Designing a nanobody against a Gemmata TIGR02996 domain-containing protein

This site on the TIGR02996 domain-containing protein from Gemmata asks a binder to handle charged and nonpolar groups at once. Its helices present several arginines, while its strands place acidic side chains beside a hydrophobic patch. A nanobody has to cover that surface without stripping water from charges it cannot pair.

Nothing here has been assayed: all structures and all effects on binding are a model's predictions. Residues are numbered sequentially along each chain, not by an antibody scheme.

Target sequence: MNEREALLRAICDNPDDDTPRLVFADWLQENGDEARAEFIRVSCAMRTPDLPDAEFRAISARAEHLRRTHGSDWKYELPQMPLSVMYSTQHRYVPPGLQWGEFRRGFIESVRITDEGIALFLKDQDRIFATTPIREIDIGRSKIPSSRGTFRSFRYFHRIEVICNTLNQEWGWGARPQIAAFLDYPQLSRLRAVHLIGDARGLAEAEPVLRPILGDRLILTLEIIHPRRR

Starting nanobody: QVQLVESGGGLVQAGGSLRLSCAASGFAVFFYTMWWYRQAPGKEREWVAAIEGTDGITWYADSVKGRFTISRDNAKNTVYLQMNSLKPEDTAVYYCNVPGDYLGDGGEDYWGQGTQVTVSA

Structure prediction before any mutation:
Amino acid sequence: MNEREALLRAICDNPDDDTPRLVFADWLQENGDEARAEFIRVSCAMRTPDLPDAEFRAISARAEHLRRTHGSDWKYELPQMPLSVMYSTQHRYVPPGLQWGEFRRGFIESVRITDEGIALFLKDQDRIFATTPIREIDIGRSKIPSSRGTFRSFRYFHRIEVICNTLNQEWGWGARPQIAAFLDYPQLSRLRAVHLIGDARGLAEAEPVLRPILGDRLILTLEIIHPRRR
Amino acid sequence: QVQLVESGGGLVQAGGSLRLSCAASGFAVFFYTMWWYRQAPGKEREWVAAIEGTDGITWYADSVKGRFTISRDNAKNTVYLQMNSLKPEDTAVYYCNVPGDYLGDGGEDYWGQGTQVTVSA
Repeated sequence: MNEREALLRAICDNPDDDTPRLVFADWLQENGDEARAEFIRVSCAMRTPDLPDAEFRAISARAEHLRRTHGSDWKYELPQMPLSVMYSTQHRYVPPGLQWGEFRRGFIESVRITDEGIALFLKDQDRIFATTPIREIDIGRSKIPSSRGTFRSFRYFHRIEVICNTLNQEWGWGARPQIAAFLDYPQLSRLRAVHLIGDARGLAEAEPVLRPILGDRLILTLEIIHPRRR
Repeated sequence: QVQLVESGGGLVQAGGSLRLSCAASGFAVFFYTMWWYRQAPGKEREWVAAIEGTDGITWYADSVKGRFTISRDNAKNTVYLQMNSLKPEDTAVYYCNVPGDYLGDGGEDYWGQGTQVTVSA
């Protein structure tokens, strides 16, 4: 394990602690990646309590500039969906199956995964969880495979704190297979939150299955469809 | 499909209060940083308040600090801006926003249609 890998491991093992992140920023500076080093430092500094507004504006503007300038390159260390898999036609209404989340304190901590992206996520888990402190997974409107195994294939389930799923409410499958798939999640009761978005029927189906396990950590949200969007 | 819908604006006298709502669909507000911006006539859009995803840390512009409070209700998938001690200079169209590079692509942010707040002297 080289020094870079060891420092990233310290971040991923201690995701709430800024010290490993700041130590890595020092290493990056010494090794010629000044932009990433600065981004980590300013992103951590934004979380300082009672920061004066002028200082917060300066720090957040700098972080935004660095993110807009370099963010795509920094995300490139993570697996990317192949171009041909993502696009149905003309790139309309087809988001990538694997979408890396916003940076928090210099690092990606969340990922959105759909049906198209789950195979790549599972294949590359070791690389992902060695690169960035992933703690939150949004599986969007994906249908958890009716085959039992997707959540059992999560080797880093102990690092995951939150799962969000928008339930598939229709057409023969309903929400029940997706809800039942959560029972395959190793140590489901340890998740900090499971957030389900769906229609009233899907949420009612989830309640008796998941509430006994998760208690107040089960968050149910009625899906709102806004009729005037074109 | 990501959508943001603001509501709760209106006409209020100086010193009064309003509560703005931003109802979101297509994503969980719990996961993402949500922002309020405002734009007064003839001025550039300016940041007002933000609430970070699951950690819930909040930030405020100096001009509203102590008077405005951002919050959310995860079960309703809604972000709020409680505006107290309103001043005529708070008059603006208020927008909620989620950064687009996390949710979809092309780098564009998602914005609501806006809600008008008018504070009379």

Each variant is made from the template, the best design so far, and compared with it. All mutations are in the binder.

By the model's reckoning, the G26Q variant is about as good a binder as the starting design. Gly26 in CDR1 only grazes target Arg112, whereas glutamine forms a hydrogen bond with target Arg141. That bond may do little more than replace bonds to water. The template is unchanged.

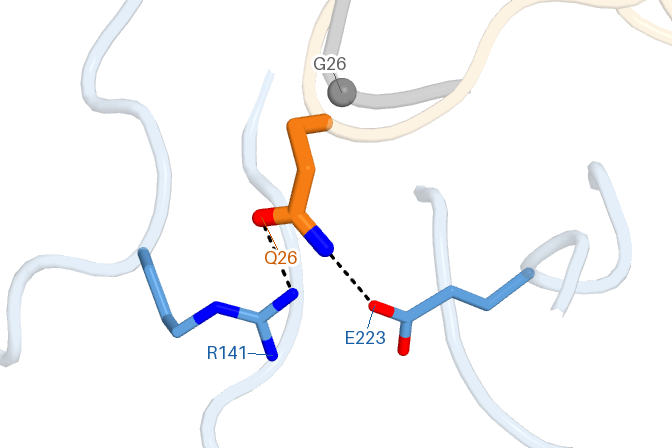
G26Q, with the old residue in gray, the new side chain in orange, and target Arg141 and Glu223 in blue. The close-ups each come from a single predicted structure, whose polar contacts are dashed; the text follows the consensus of the predictions, so the two can differ.

Should I57Y be made, recognition of the target is predicted to improve. Ile57 in CDR2 rests against target Arg47, and tyrosine keeps that contact while adding a hydrogen bond to the arginine's backbone. In the binder's framework, Asn74 also meets target Ile219, and the Ala75 backbone bonds to target Thr221. These additions plausibly explain the gain, and I57Y enters the template.

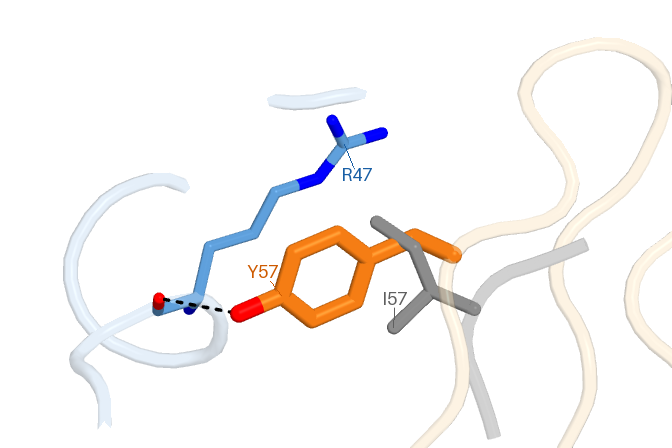
I57Y beside target Arg47.

With T33L, the modelled association with the target seems to deteriorate sharply. Thr33 in CDR1 hydrogen-bonds to target Glu102 through both its backbone and its side chain. Leucine is larger and has no hydroxyl, and the model cannot place this variant reliably, so its contacts are unknown. The template keeps Thr33.

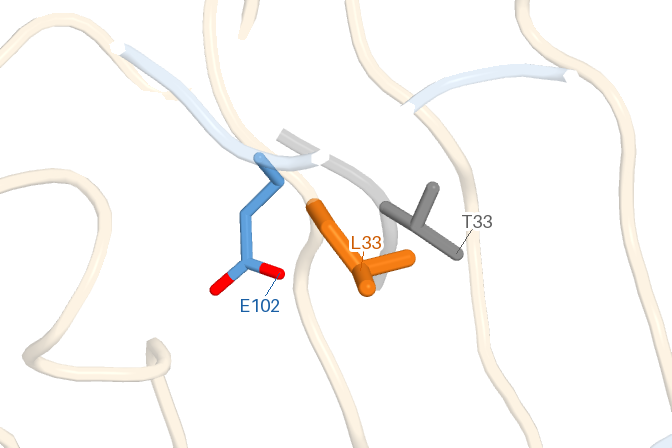
T33L beside target Glu102.

As long as T33V is included, the binder is expected to underperform the template by a wide margin. Again no trustworthy arrangement of the complex emerges. Valine has nearly the shape of threonine, with a methyl in place of the hydroxyl, so the lost bond to target Glu102 explains both results better than size does. Thr33 stays.

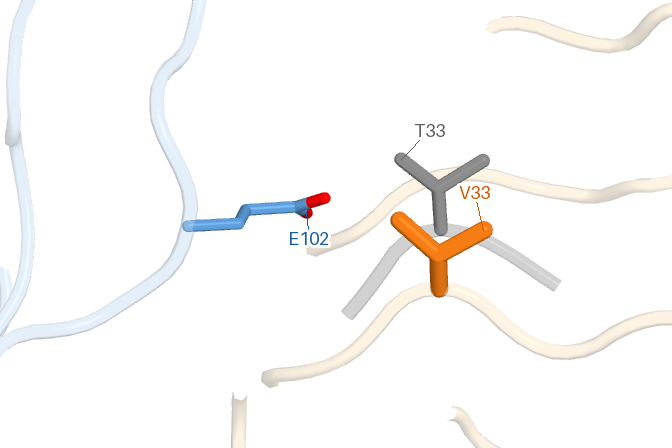
T33V beside target Glu102.

The model rates the F31L variant a stronger binder than the template. Phe31 in CDR1 lies across target Glu136, Ile137, Asp138, Val162 and Cys164. Leucine meets only Glu136, Asp138 and Cys164 of these and keeps the backbone hydrogen bond to target Arg104. Elsewhere, binder Asp101 gains a backbone bond to target Lys75, while binder Glu52, Asp62 and Lys65 lose contacts. A smaller nonpolar side chain may fit more comfortably beside the acidic groups, even though it touches less. F31L is carried forward.

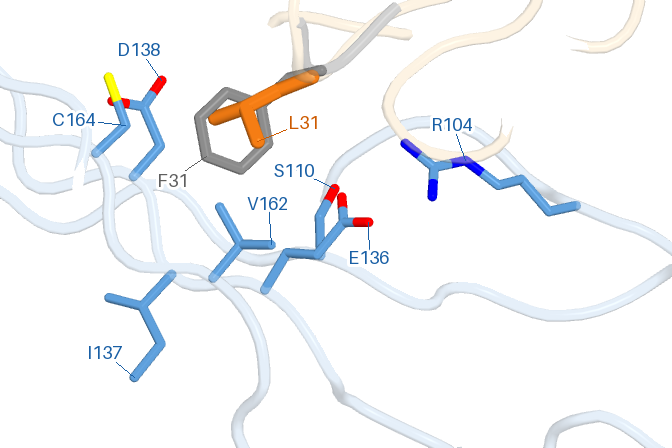
F31L among target Arg104, Glu136, Ile137, Asp138, Val162 and Cys164.

Should L103S/Y110F be made, predicted recognition deteriorates. In CDR3, Leu103 brushes target Gln99 and Tyr110 brushes target Tyr93, and neither replacement holds a lasting contact. Binder Val5 and Phe30 also part from target His226 and Ala193, respectively, and binder Tyr32 loses its hydrogen bond to target Asp138. The cost may be indirect and cannot be assigned to either mutation. Neither is kept.

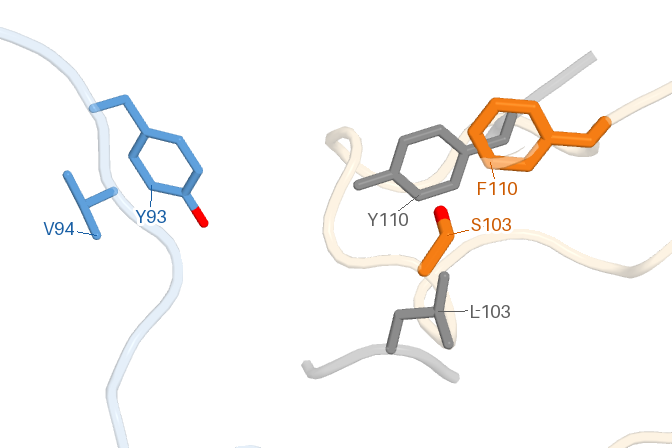
L103S/Y110F with target Tyr93 and Val94.

With D109I, the computed association seems to weaken. Asp109 in CDR3 forms a salt bridge with Arg68 on a target helix, whereas isoleucine finds no stable partner. Other contacts shift too, including loss of the bridge between binder Asp55 and target Arg192. Removing a well-placed negative charge is the simplest explanation, and Asp109 stays.

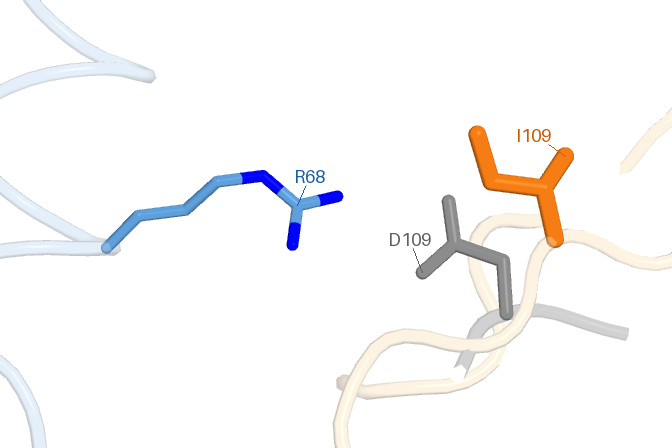
D109I beside target Arg68.

As long as Y102R/Y110P is included, the binder is predicted to underperform the template. Tyr102 in CDR3 lies against target Arg67 and Glu102. Arginine keeps the latter contact and forms a salt bridge with target Glu64, but brings its positive charge close to Arg67. Binder Pro110 makes no persistent contact, and binder Gln3 and Val5 leave target His226. Charge repulsion, a backbone constrained by proline, or both could be responsible. The pair is dropped.

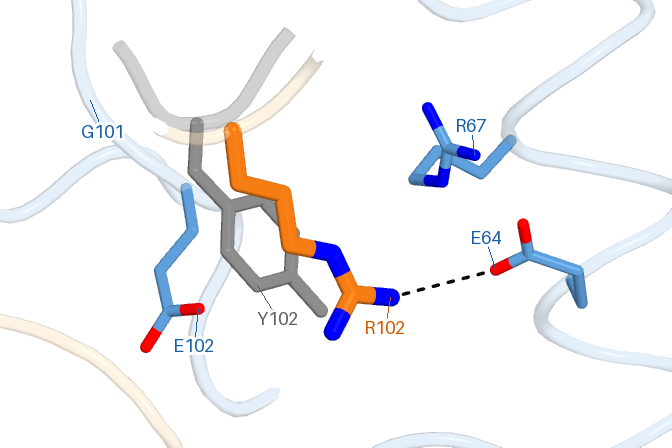
Y102R with target Glu64, Arg67, Gly101 and Glu102.

By the model's reckoning, the Y110R variant binds about as well as the template. The faint contact with target Tyr93 disappears, as does the bond from binder Tyr32 to target Asp138, while binder Tyr102 and target Glu102 gain a bond between their backbones. Tyrosine thus appears dispensable at position 110, though this does not show that phenylalanine or proline is harmless there. The template is unchanged.

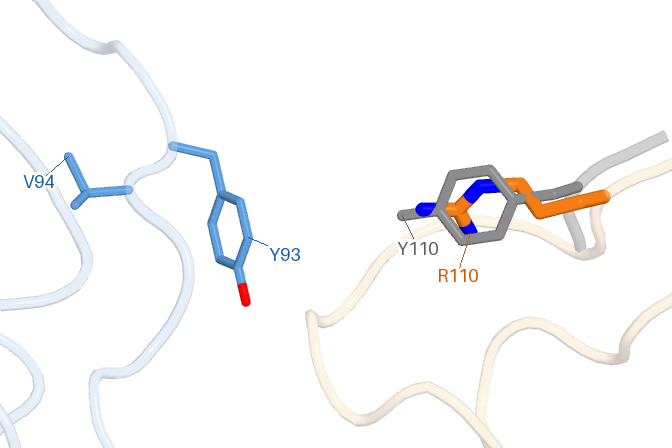
Y110R with target Tyr93 and Val94.

Should A28T/E52G be made, recognition is expected to improve. In CDR1, Thr28 retains alanine's contact with target Cys164 and adds a hydrogen bond to target His195. In CDR2, Gly52 gives up glutamate's salt bridge with target Arg47, and binder Trp59 now lies against that arginine. The bridge from binder Asp55 to target Arg192 is also lost. The new hydroxyl may help, as may an aromatic face against arginine, but the mutations are not tested separately. Both enter the template.

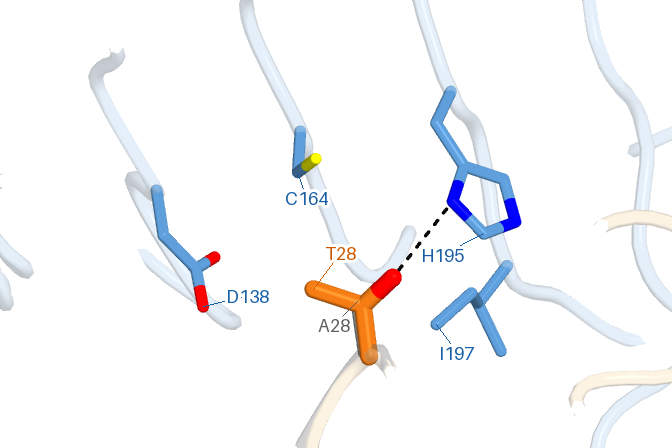
A28T with target Asp138, Cys164, His195 and Ile197.

With Y57H/G104A, the predicted association seems to improve. Binder His57 still rests against target Arg47, without tyrosine's hydrogen bond. In CDR3, Gly104 only skims target Gln99 and Trp100, whereas alanine settles against target Pro95. The binder's N-terminus also engages: Gln1 meets target Arg92 and Tyr93, and Val2 bonds to Arg92 backbone to backbone. Better contact with this target loop may underlie the gain, though neither mutation can be credited alone. Both are carried forward.

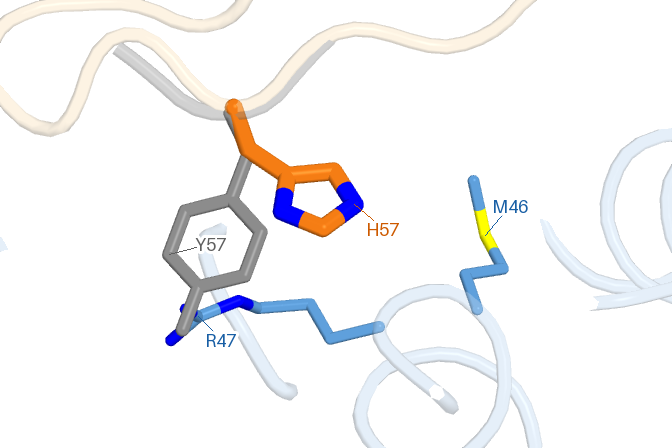
Y57H with target Met46 and Arg47.

As long as L31F/A104G is included, the binder is expected to fall short of the template. Both positions return to their starting residues. Binder Phe31 regains its broader footprint on the target strands, Gly104 retains only glancing contacts, and the N-terminus lets go of target Arg92. The result agrees with the earlier preference for Leu31 but does not isolate the contribution of Ala104. The template keeps both.

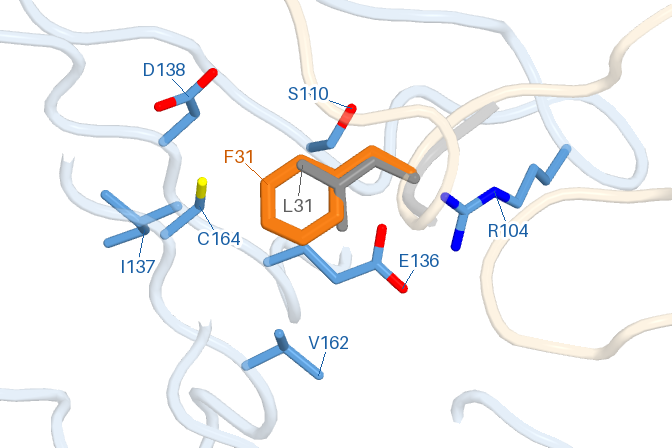
L31F among target Arg104, Glu136, Ile137, Asp138, Val162 and Cys164.

In the model's estimate, the P99F variant is a far weaker binder than the template. Pro99 in CDR3 sits at the edge of contact with target Arg67 and Arg68. Phenylalanine presses against Arg67 and some contacts appear elsewhere, but the binder's N-terminus loses target Arg92 and Tyr93. The contacts hardly explain so large a drop; proline may be needed to shape CDR3. Pro99 stays.

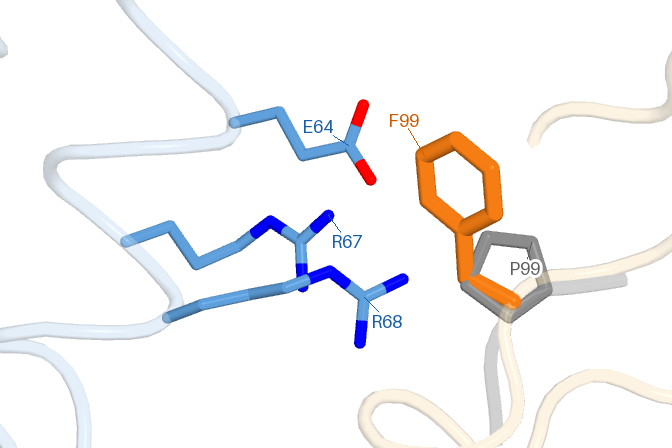
P99F with target Glu64, Arg67 and Arg68.

Should L31N be made, predicted recognition deteriorates greatly. Asparagine makes a backbone hydrogen bond to target Arg104 but loses leucine's contacts with target Glu136, Asp138 and Cys164, and the binder's N-terminus again disengages. Since the two side chains are similar in size, this position probably needs nonpolar character, with leucine fitting better than phenylalanine. Leu31 stays.

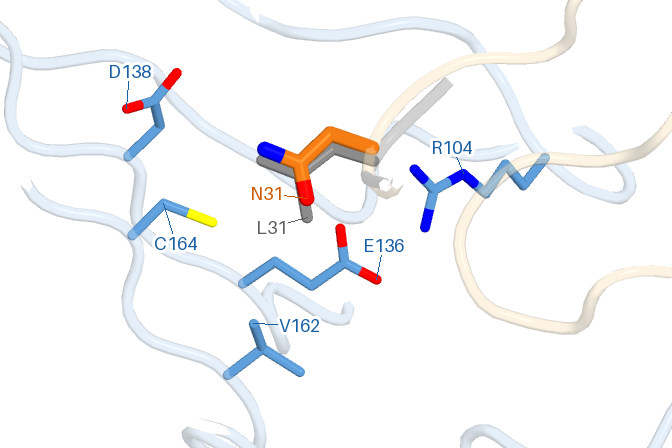
L31N among target Arg104, Glu136, Asp138, Val162 and Cys164.

The best design overall is A28T/F31L/E52G/I57H/G104A. It is predicted to bind far better than the starting nanobody, and its interface is modelled with confidence.

Final sequence: QVQLVESGGGLVQAGGSLRLSCAASGFTVFLYTMWWYRQAPGKEREWVAAIGGTDGHTWYADSVKGRFTISRDNAKNTVYLQMNSLKPEDTAVYYCNVPGDYLADGGEDYWGQGTQVTVSA

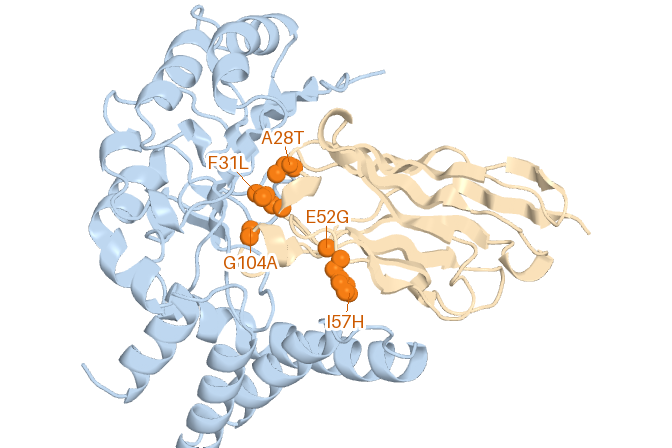
The final complex, with the target in pale blue, the binder in pale orange and the side chains that differ from the start as orange spheres.

The predictions favor a binder with threonine at position 33 to hydrogen-bond to target Glu102, a medium-sized aliphatic side chain at 31 against the target strands, aspartate at 109 opposite target Arg68, and proline at 99. At binder position 57, a ring with a polar group appears to suit target Arg47. Binder Thr28 with Gly52, and His57 with Ala104, are favored as pairs. Binder Phe30, Trp47, Trp59 and Asp101 also carry the modelled interface, though they are never varied, while positions 26 and 110 each tolerate a long polar side chain without benefit. The predictions argue against nonpolar replacements at 33 and 109, asparagine or the bulkier phenylalanine at 31, and an aromatic ring in place of the proline at 99.